Editing a minibinder against a CHAD domain-containing protein

The target is a CHAD domain-containing protein from Cyclobacteriaceae, and the sequence used here may be a single domain of it. Its binding site is made almost entirely of helices, with hydrophobic patches lying among charged and polar side chains. All structures and binding outcomes here are predictions from a modelled interface, with nothing measured.

Target sequence: MKGKISPIFSLFQHHFDEARAAFDALSKQYRGKKAIELENRLIFLEIYIDLLSRIHFKEDKLKFRLFSPFKHIFKGLKKTKHLKMIMGQLEEIKTRENNTFNSYQKILESEKNKLYSEVYELVVSSPLKVWEDLYQEASHYSKGIKPLMINTATTQIIDEELGFFKIENNGKLDSKNLKDIYEGLRVITALENLRIESGFNPVFVQEVHDRMSELQKIMLKWYENHLFMQHLGGYLTDKEDISKKYLDLLANLQNNRKNFSKQIESKCNLLFERILE

The starting minibinder, of 71 residues: MNKALIIIIQLWFENEDYDLAIDLLERLIERGDDDSDEYKELLDEVEERADRYDRRRSRRRSRGYRSFRRR

This is the structural model for those sequences.
């Protein structure tokens, strides 16, 4: 690409530098805070690359070429975050209900230690050239981008993510719909921030931003509950006998899911009507 | 049939976790106990629902929707 570097590249540079700092820290010693930091930065970097691939729609498999080298570390970081969410959910339940789940907790601790070791090995075995190539390619494709191209591509991506918010008549949302909306809100928020920091008008007024933030909070609770249900169910299917205590826990998690789903459906319907009227 | 396992399968089915339900049912069938025919019938039902669900979901998604962050 030829031409002046786009102002949006400053955002890439910031997130890239923070991702490299977290990666370098993890290469010395696994640290949970740095693993979370790195995963969050990789999410933004992928969204940025997705934006570039939308702008450069004639480039074959641009996003895949630029981000696939991070696939395994990204997956490992996500797995460790999910396991930490499950362990956090269990601790909350143990405290609230004054119950013990020692056998299950022991399995969770073992999986945590195994995942931490796996992520550490991925980090230390990852060549630094992968990071250098990403920076050079992102810089290259950030040149000669006109403001209209950015405005068009960001609004197109936002509109596509919003399309998943209106999924079926009657407002019922299944688990895959809920996950799509949760991930979509993350993309929308990142692109709105990119627009504002780059001098574009936001797509949404502040009221809509506030409603999206509220929705993200309840959807996080739904997601943590969902992950916990899946993992606990898998653990129990490997047991010879399944105690009533564990079956009661599963039933409680299903009740939580139903309550979260109702709240989310209501908030999504109101948000969607407000946005797309 | 093992009541606890059926409860778990039903919860997964209600939550669209069809892969988990299918995996468990296949393991139960491979075990070969007296309930194998009943598990096979349930597996067919889950697989049919999963196929319909995947086809409906695939028609709604735009090309290029998938990303590394969603995997």
């Amino acid at each position: 690409m030829k031409g002046k570097i786009s102002p949006i590249f400053s955002l890439f540079q910031h997130h890239f530098d923070e991702a490299r700092a977290a990666f370098d820290a993890l290469s010395k010693q696994y640290r949970g805070k740095k693993a979370i930091e790195l995963e969050n930065r990789l999410i933004f970097l992928e969204i940025y690359i997705d934006l570039l691939s939308r702008i450069h729609f004639k480039e074959d498999k641009l996003k895949f070429r630029l981000f696939s080298p991070f696939k395994h570390i990204f997956k490992g970081l996500k797995k460790t975050k999910h396991l930490k969410m499950i362990m956090g959910q269990l601790e909350e339940i143990k405290t609230r209900e004054n119950n013990t789940f020692n056998s299950y907790q022991k399995i969770l601790e073992s999986e945590k230690n195994k995942l931490y070791s796996e992520v550490y090995e991925l980090v230390v075995s990852s060549p630094l050239k992968v990071w250098e190539d990403l920076y050079q390619e992102a810089s290259h494709y950030s040149k000669g981008i006109k403001p209209l191209m950015i405005n068009t591509a960001t609004t197109q991506i936002i509109d596509e993510e919003l399309g998943f918010f209106k999924i079926e008549n009657n407002g019922k949302l299944d688990s895959k719909n809920l996950k799509d909306i949760y991930e979509g809100l993350r993309v929308i928020t990142a692109l709105e921030n990119l627009r504002i920091e780059s001098g574009f008008n936001p797509v949404f007024v502040q009221e809509v931003h506030d409603r999206m933030s509220e929705l993200q909070k309840i959807m996080l609770k739904w997601y943590e509950n969902h992950l916990f249900m899946q993992h606990l169910g898998g653990y129990l299917t490997d047991k010879e006998d399944i105690s009533k205590k564990y079956l009661d826990l599963l039933a409680n998690l299903q009740n939580n899911r139903k309550n979260f789903s109702k709240q989310i459906e209501s908030k999504c319907n109101l948000l969607f009507e407000r946005i797309l009227e | 049939m093992n009541k606890a396992l059926i409860i778990i399968i039903q919860l997964w089915f209600e939550n669209e976790d069809y892969d988990l339900a299918i995996d468990l049912l296949e393991r139960l069938i491979e075990r070969g106990d007296d309930d194998s025919d009943e598990y096979k019938e349930l597996l067919d039902e889950v697989e049919e629902r999963a196929d319909r669900y995947d086809r409906r979901r695939s028609r709604r998604r735009s090309r290029g929707y998938r990303s590394f962050r969603r995997r």

At the start, the binder's first helix lays A4, L5, I8, L11 and W12 across a target patch formed by G233, G234, T237, I242, L247, L250 and Q254. Binder residues E14 to D17 follow with polar contacts to target S175, Q230, Q254 and R257. The second helix touches the target around Q230 and T237, and the third around D174. An arginine-rich tail then runs past the target's acidic E161, D180 and E183 and reaches a region around E46 and F74. Each design is made from the running best and compared with it, beginning with this starting sequence.

Design 1, Y65E/R66G, is predicted to be harmless, ranking about level with the start. Both edits lie in the tail. Binder Y65 only grazes target E161, and the glutamate replacing it finds no lasting partner. Position 66 hydrogen-bonds to target K63 through its backbone, which glycine can do as well as arginine. Binder R63 gains a salt bridge to target E161, but there is no net benefit and the edits are not kept.

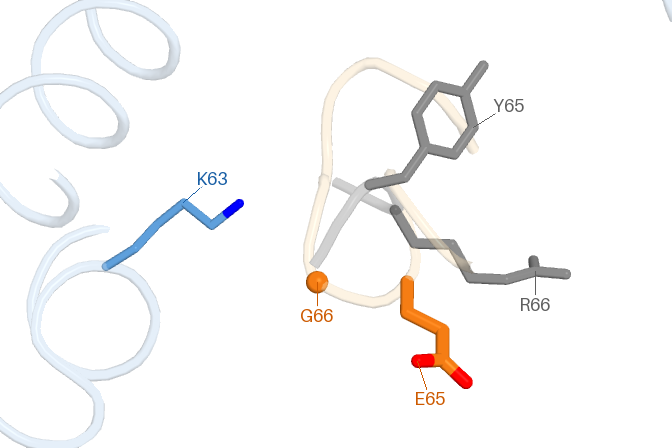
Y65E/R66G near target K63, with the old binder laid onto the new pose, old side chains in gray, new ones in orange and target residues in blue. Dashes in these pictures mark polar contacts in a single prediction; the discussion ignores those that don't recur across predictions.

Design 2, E16I/R56Y, ranks far worse. Binder E16, in the loop after the first helix, hydrogen-bonds to target S175 and forms a salt bridge with R257, despite lying near the like-charged D174. Binder R56, in the tail, only brushes that aspartate. The variant cannot be placed reliably on the target. Isoleucine can make none of the glutamate side chain's polar bonds, which is a plausible cause, although the two edits are not tested separately.

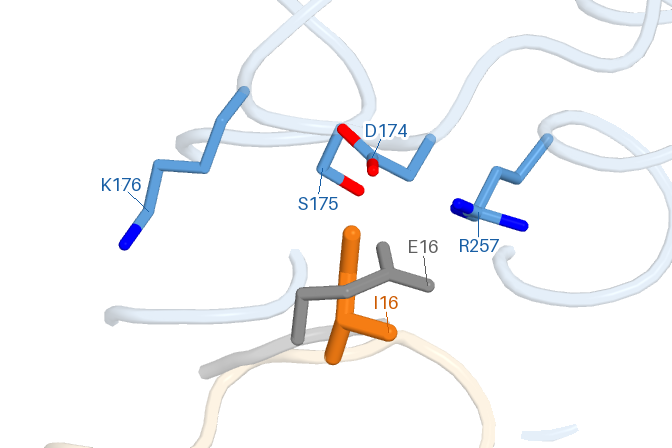
E16I with target D174, S175, K176 and R257, the variant laid onto the earlier design's pose.

Design 3, I8L/Y65W, is expected to be a much weaker binder. Binder I8 rests against target T237 and L250 from the first helix, whereas Y65 hardly reaches the target. No dependable binding arrangement emerges after the edits. Position 65 accepts glutamate in design 1, so the shape of isoleucine at position 8 may be what matters, but a bulky tryptophan in the tail could also be responsible.

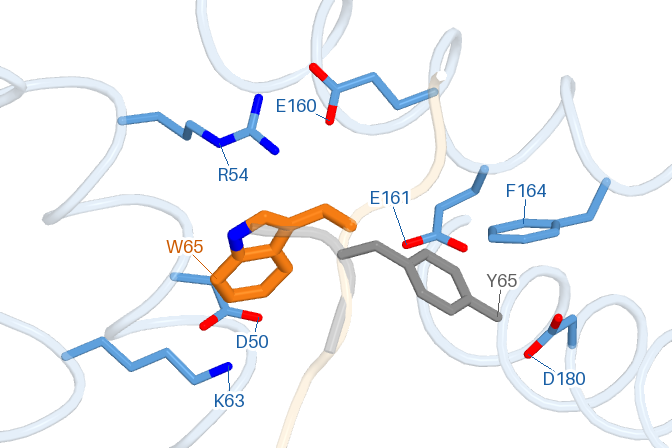
Y65W with target residues including K63, E160, E161 and F164.

Design 4, N15D, is predicted to impair binding severely. At the end of the binder's first helix, N15 hydrogen-bonds to target Q254 and R257, and through its backbone to S175. Aspartate is nearly the same size, but it adds a negative charge and lacks the amide's hydrogen-bond donor. The variant's placement is uncertain, so the reason is an inference: this spot may need the donor, or may tolerate no further charge amid binder E14, E16 and D17.

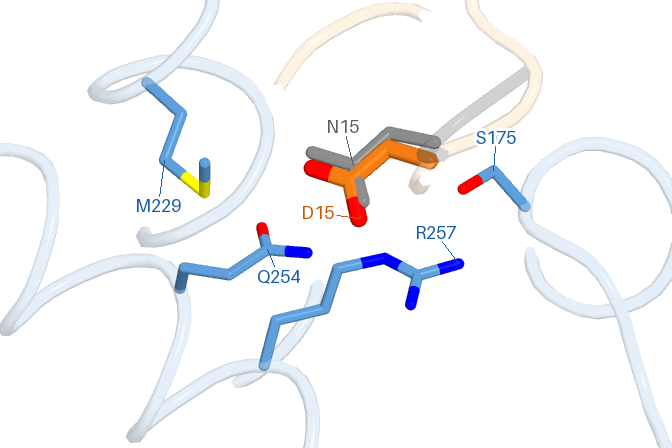
N15D with target S175, M229, Q254 and R257, the variant laid onto the earlier design's pose.

With D17T/Y53D, design 5 ranks far worse than the running best. Binder D17, in the loop after the first helix, hydrogen-bonds to target Q230. Binder Y53, in the third helix, lies against target D174 and K176 and hydrogen-bonds to the former. The variant yields no trustworthy complex. Aspartate at 53 would remove the ring and set one acid beside another, while threonine at 17 might lose the bond to Q230. Either could account for the drop.

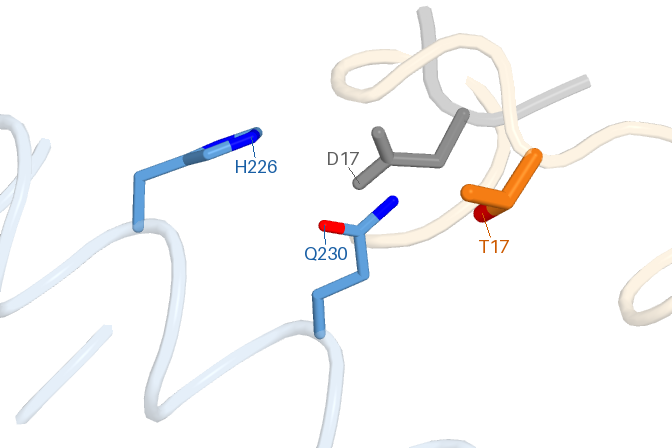
D17T with target H226 and Q230.

In design 6, W12L/R70K is predicted to be very harmful. Binder W12 covers target G233, G234 and T237, where the glycines leave a shallow surface suited to a broad ring. In the tail, binder R70 forms salt bridges with target E161 and D180. Leucine offers less surface, and lysine keeps the charge but cannot spread hydrogen bonds as widely as arginine. With no reliable model of the new contacts, neither edit can be singled out.

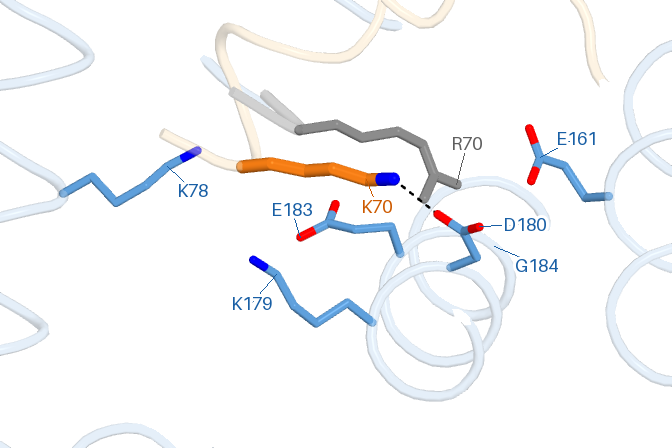
R70K with target residues including E161, D180 and E183.

Design 7, R57A/Y65Q, ranks about the same as the running best. Alanine at tail position 57 gives up a salt bridge to target D180 and most of the contact with K176, while binder Q65 just skims target E160. The binder shifts: its R60 pairs with target D174 and its Y53 bonds to the backbone of K176, as its F68 leaves target S68 and K71. The gains may offset the losses. The starting sequence remains the running best.

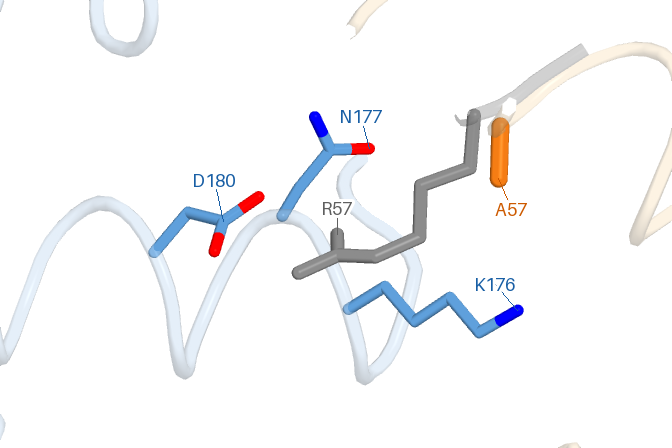
R57A with target K176, N177 and D180.

Design 8 carries L20I and is expected to be a far weaker binder. Binder L20, in the second helix, sits against target Q230, and the variant has no convincing bound position. That modest contact does not explain so large an effect. Isoleucine branches closer to the backbone, so it may disturb how the binder's own helices fit together.

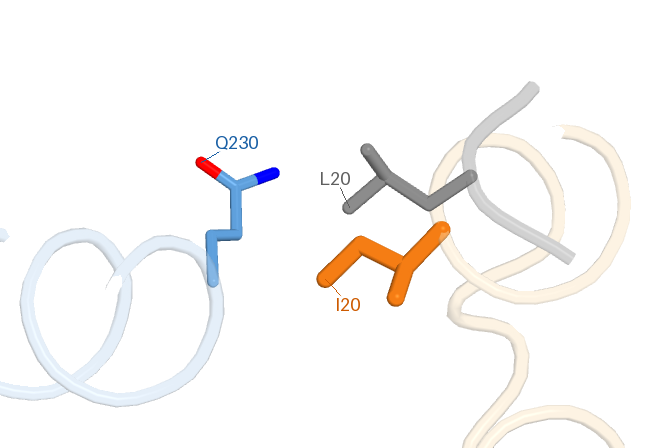
L20I with target Q230, the variant laid onto the earlier design's pose.

Design 9, R69W, is predicted to improve binding. In the tail, binder R69 lies against target E46, I47 and F74 and forms a salt bridge with E46. Tryptophan loses that bridge and the I47 contact, but keeps the backbone hydrogen bond to E46 and the packing against E46 and F74. It also reaches target I43, E183, R186 and V187. The large ring appears to fill this partly hydrophobic region well enough to outweigh the lost charge pair. Nearby, binder S67 gains a hydrogen bond to target K63, and binder R70 trades target D180 for E183 as a salt-bridge partner. R69W is carried forward in the new running best.

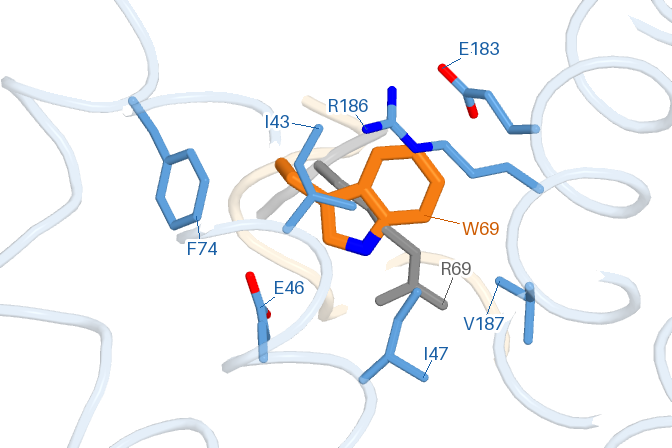
R69W with target I43, E46, I47, F74, E183, R186 and V187.

In design 10, E14D is predicted to be harmless. Binder E14, in the first helix, hydrogen-bonds to target Q254, which the shorter aspartate scarcely reaches. That bond therefore seems to contribute little. The edit brings no gain and is not kept.

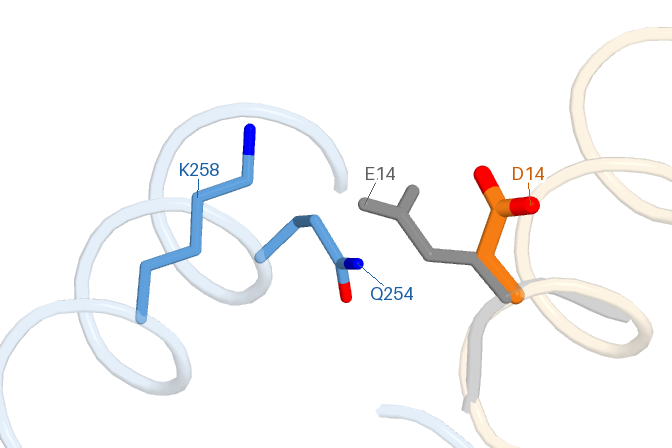
E14D with target Q254 and K258.

Design 11, I7L/R66M, leaves the ranking essentially unchanged. In the first helix, binder I7 has no consistent target contact, and leucine only grazes target L247. At tail position 66, arginine and methionine alike make only glancing contact with target K63. Binder R63 picks up target F164 and binder S67 bonds to target D50, without evident benefit. Both edited side chains look peripheral here, and the running best stands.

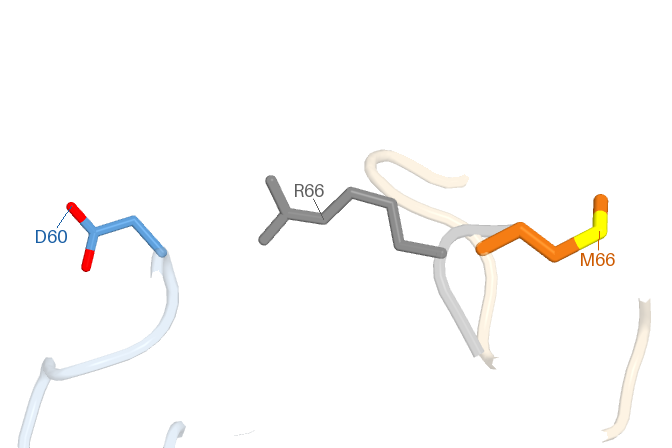
R66M with target D60.

Design 12, L11F, is predicted to impair binding greatly. Binder L11 fits against target L250 and Q254 from the first helix. The phenylalanine variant cannot be positioned with any confidence. Its larger, rigid ring probably lacks room here and may hold the helix away from the target.

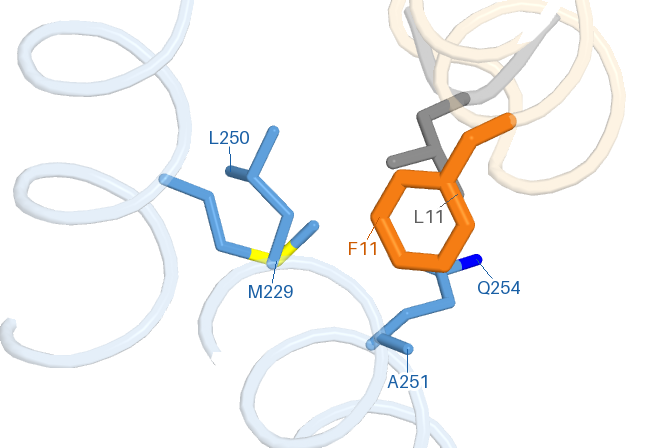
L11F with target M229, L250, A251 and Q254, the variant laid onto the earlier design's pose.

Design 13, R60F, ranks about level with the running best. In that complex, binder R60 forms a salt bridge from the tail to target E168, whereas phenylalanine only brushes F164 and E168. Binder R56 takes over the pairing with E168, while binder R61 loses its bridge to target D180. Neighbouring arginines may be able to stand in for one another. The edit is not kept.

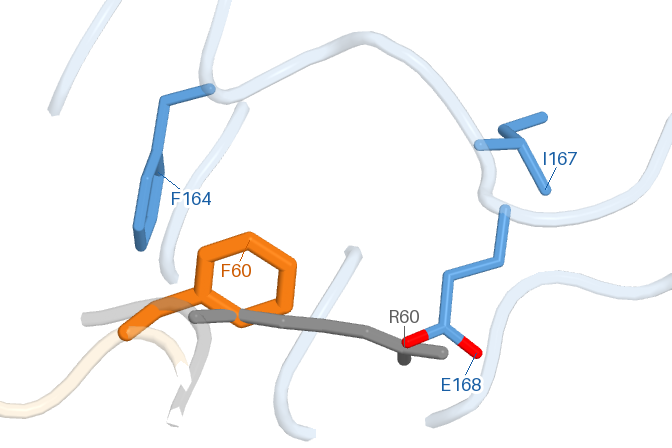
R60F with target F164, I167 and E168.

Design 14, L11A/R61F, is expected to be a stronger binder. Alanine at binder position 11 still touches target L250 and Q254. At tail position 61, phenylalanine gives up the salt bridge to target D180 and finds no stable contact. Elsewhere, binder I7 now meets target L247, W12 hydrogen-bonds to the backbone of target Q230, and the backbone of E14 bonds to target R257. In exchange, binder I8 leaves target L250, and N15 loses its bonds to target S175 and Q254. A smaller residue at 11 may let the helix settle more favorably, which would fit the result for L11F, but a contribution from R61F cannot be excluded. Both edits are kept.

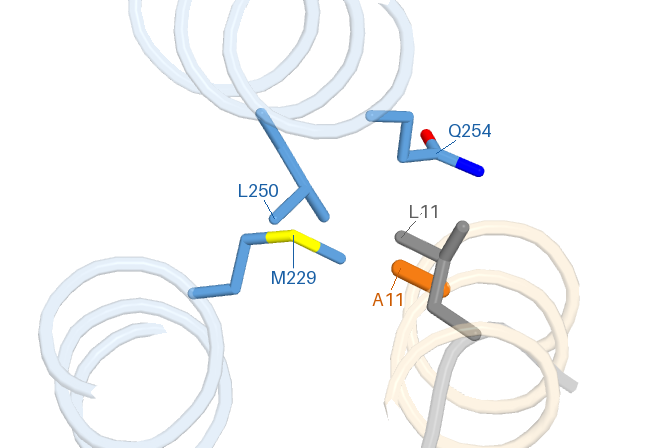
L11A with target M229, L250 and Q254.

Design 14 is the best overall, differing from the start by L11A/R61F/R69W. It ranks far better than the starting design, and its interface is predicted with confidence.

Final sequence: MNKALIIIIQAWFENEDYDLAIDLLERLIERGDDDSDEYKELLDEVEERADRYDRRRSRRFSRGYRSFWRR

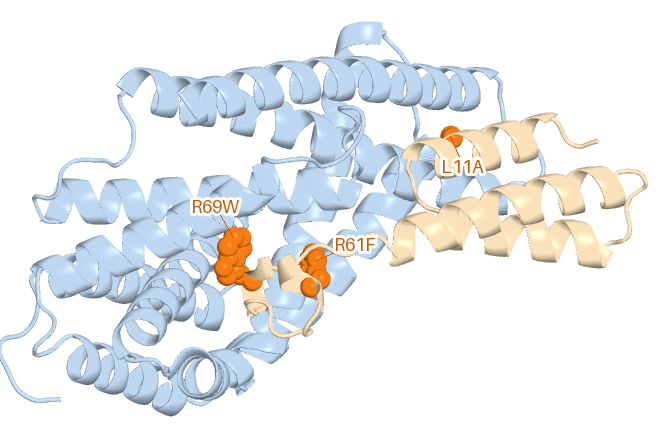
The whole final complex, with the target in pale blue, the binder in pale orange and the side chains changed by L11A/R61F/R69W as orange spheres.

The predictions favor a binder that holds this target with both its first helix and the end of its tail. On the helix, that means hydrophobic side chains at 4, 5, 7 and 8, with W12 over target G233 and G234. Position 11 takes leucine or, in the best design, alanine, and a bulky ring there is best avoided. At the helix end and in the next loop, the favored residues are a neutral amide at 15, finally bonded to target H226 and R257, glutamate at 16 for target S175 and R257, and aspartate at 17 for target Q230. In the tail, the clearest gain is tryptophan at 69 against target I43, F74 and V187. It is flanked by F68, among the target's aromatic residues, and R70, paired with target E161 and E183.

Binder positions 14, 57, 60, 61 and 66 appear more forgiving, and several salt bridges in the tail can be given up without a net predicted cost. Conservative-looking edits still call for caution, since N15D and L20I are each predicted to be very harmful alone. The case for preserving I8, W12, E16, D17, Y53 and R70 is less direct, resting on their modelled contacts and on edits made in pairs.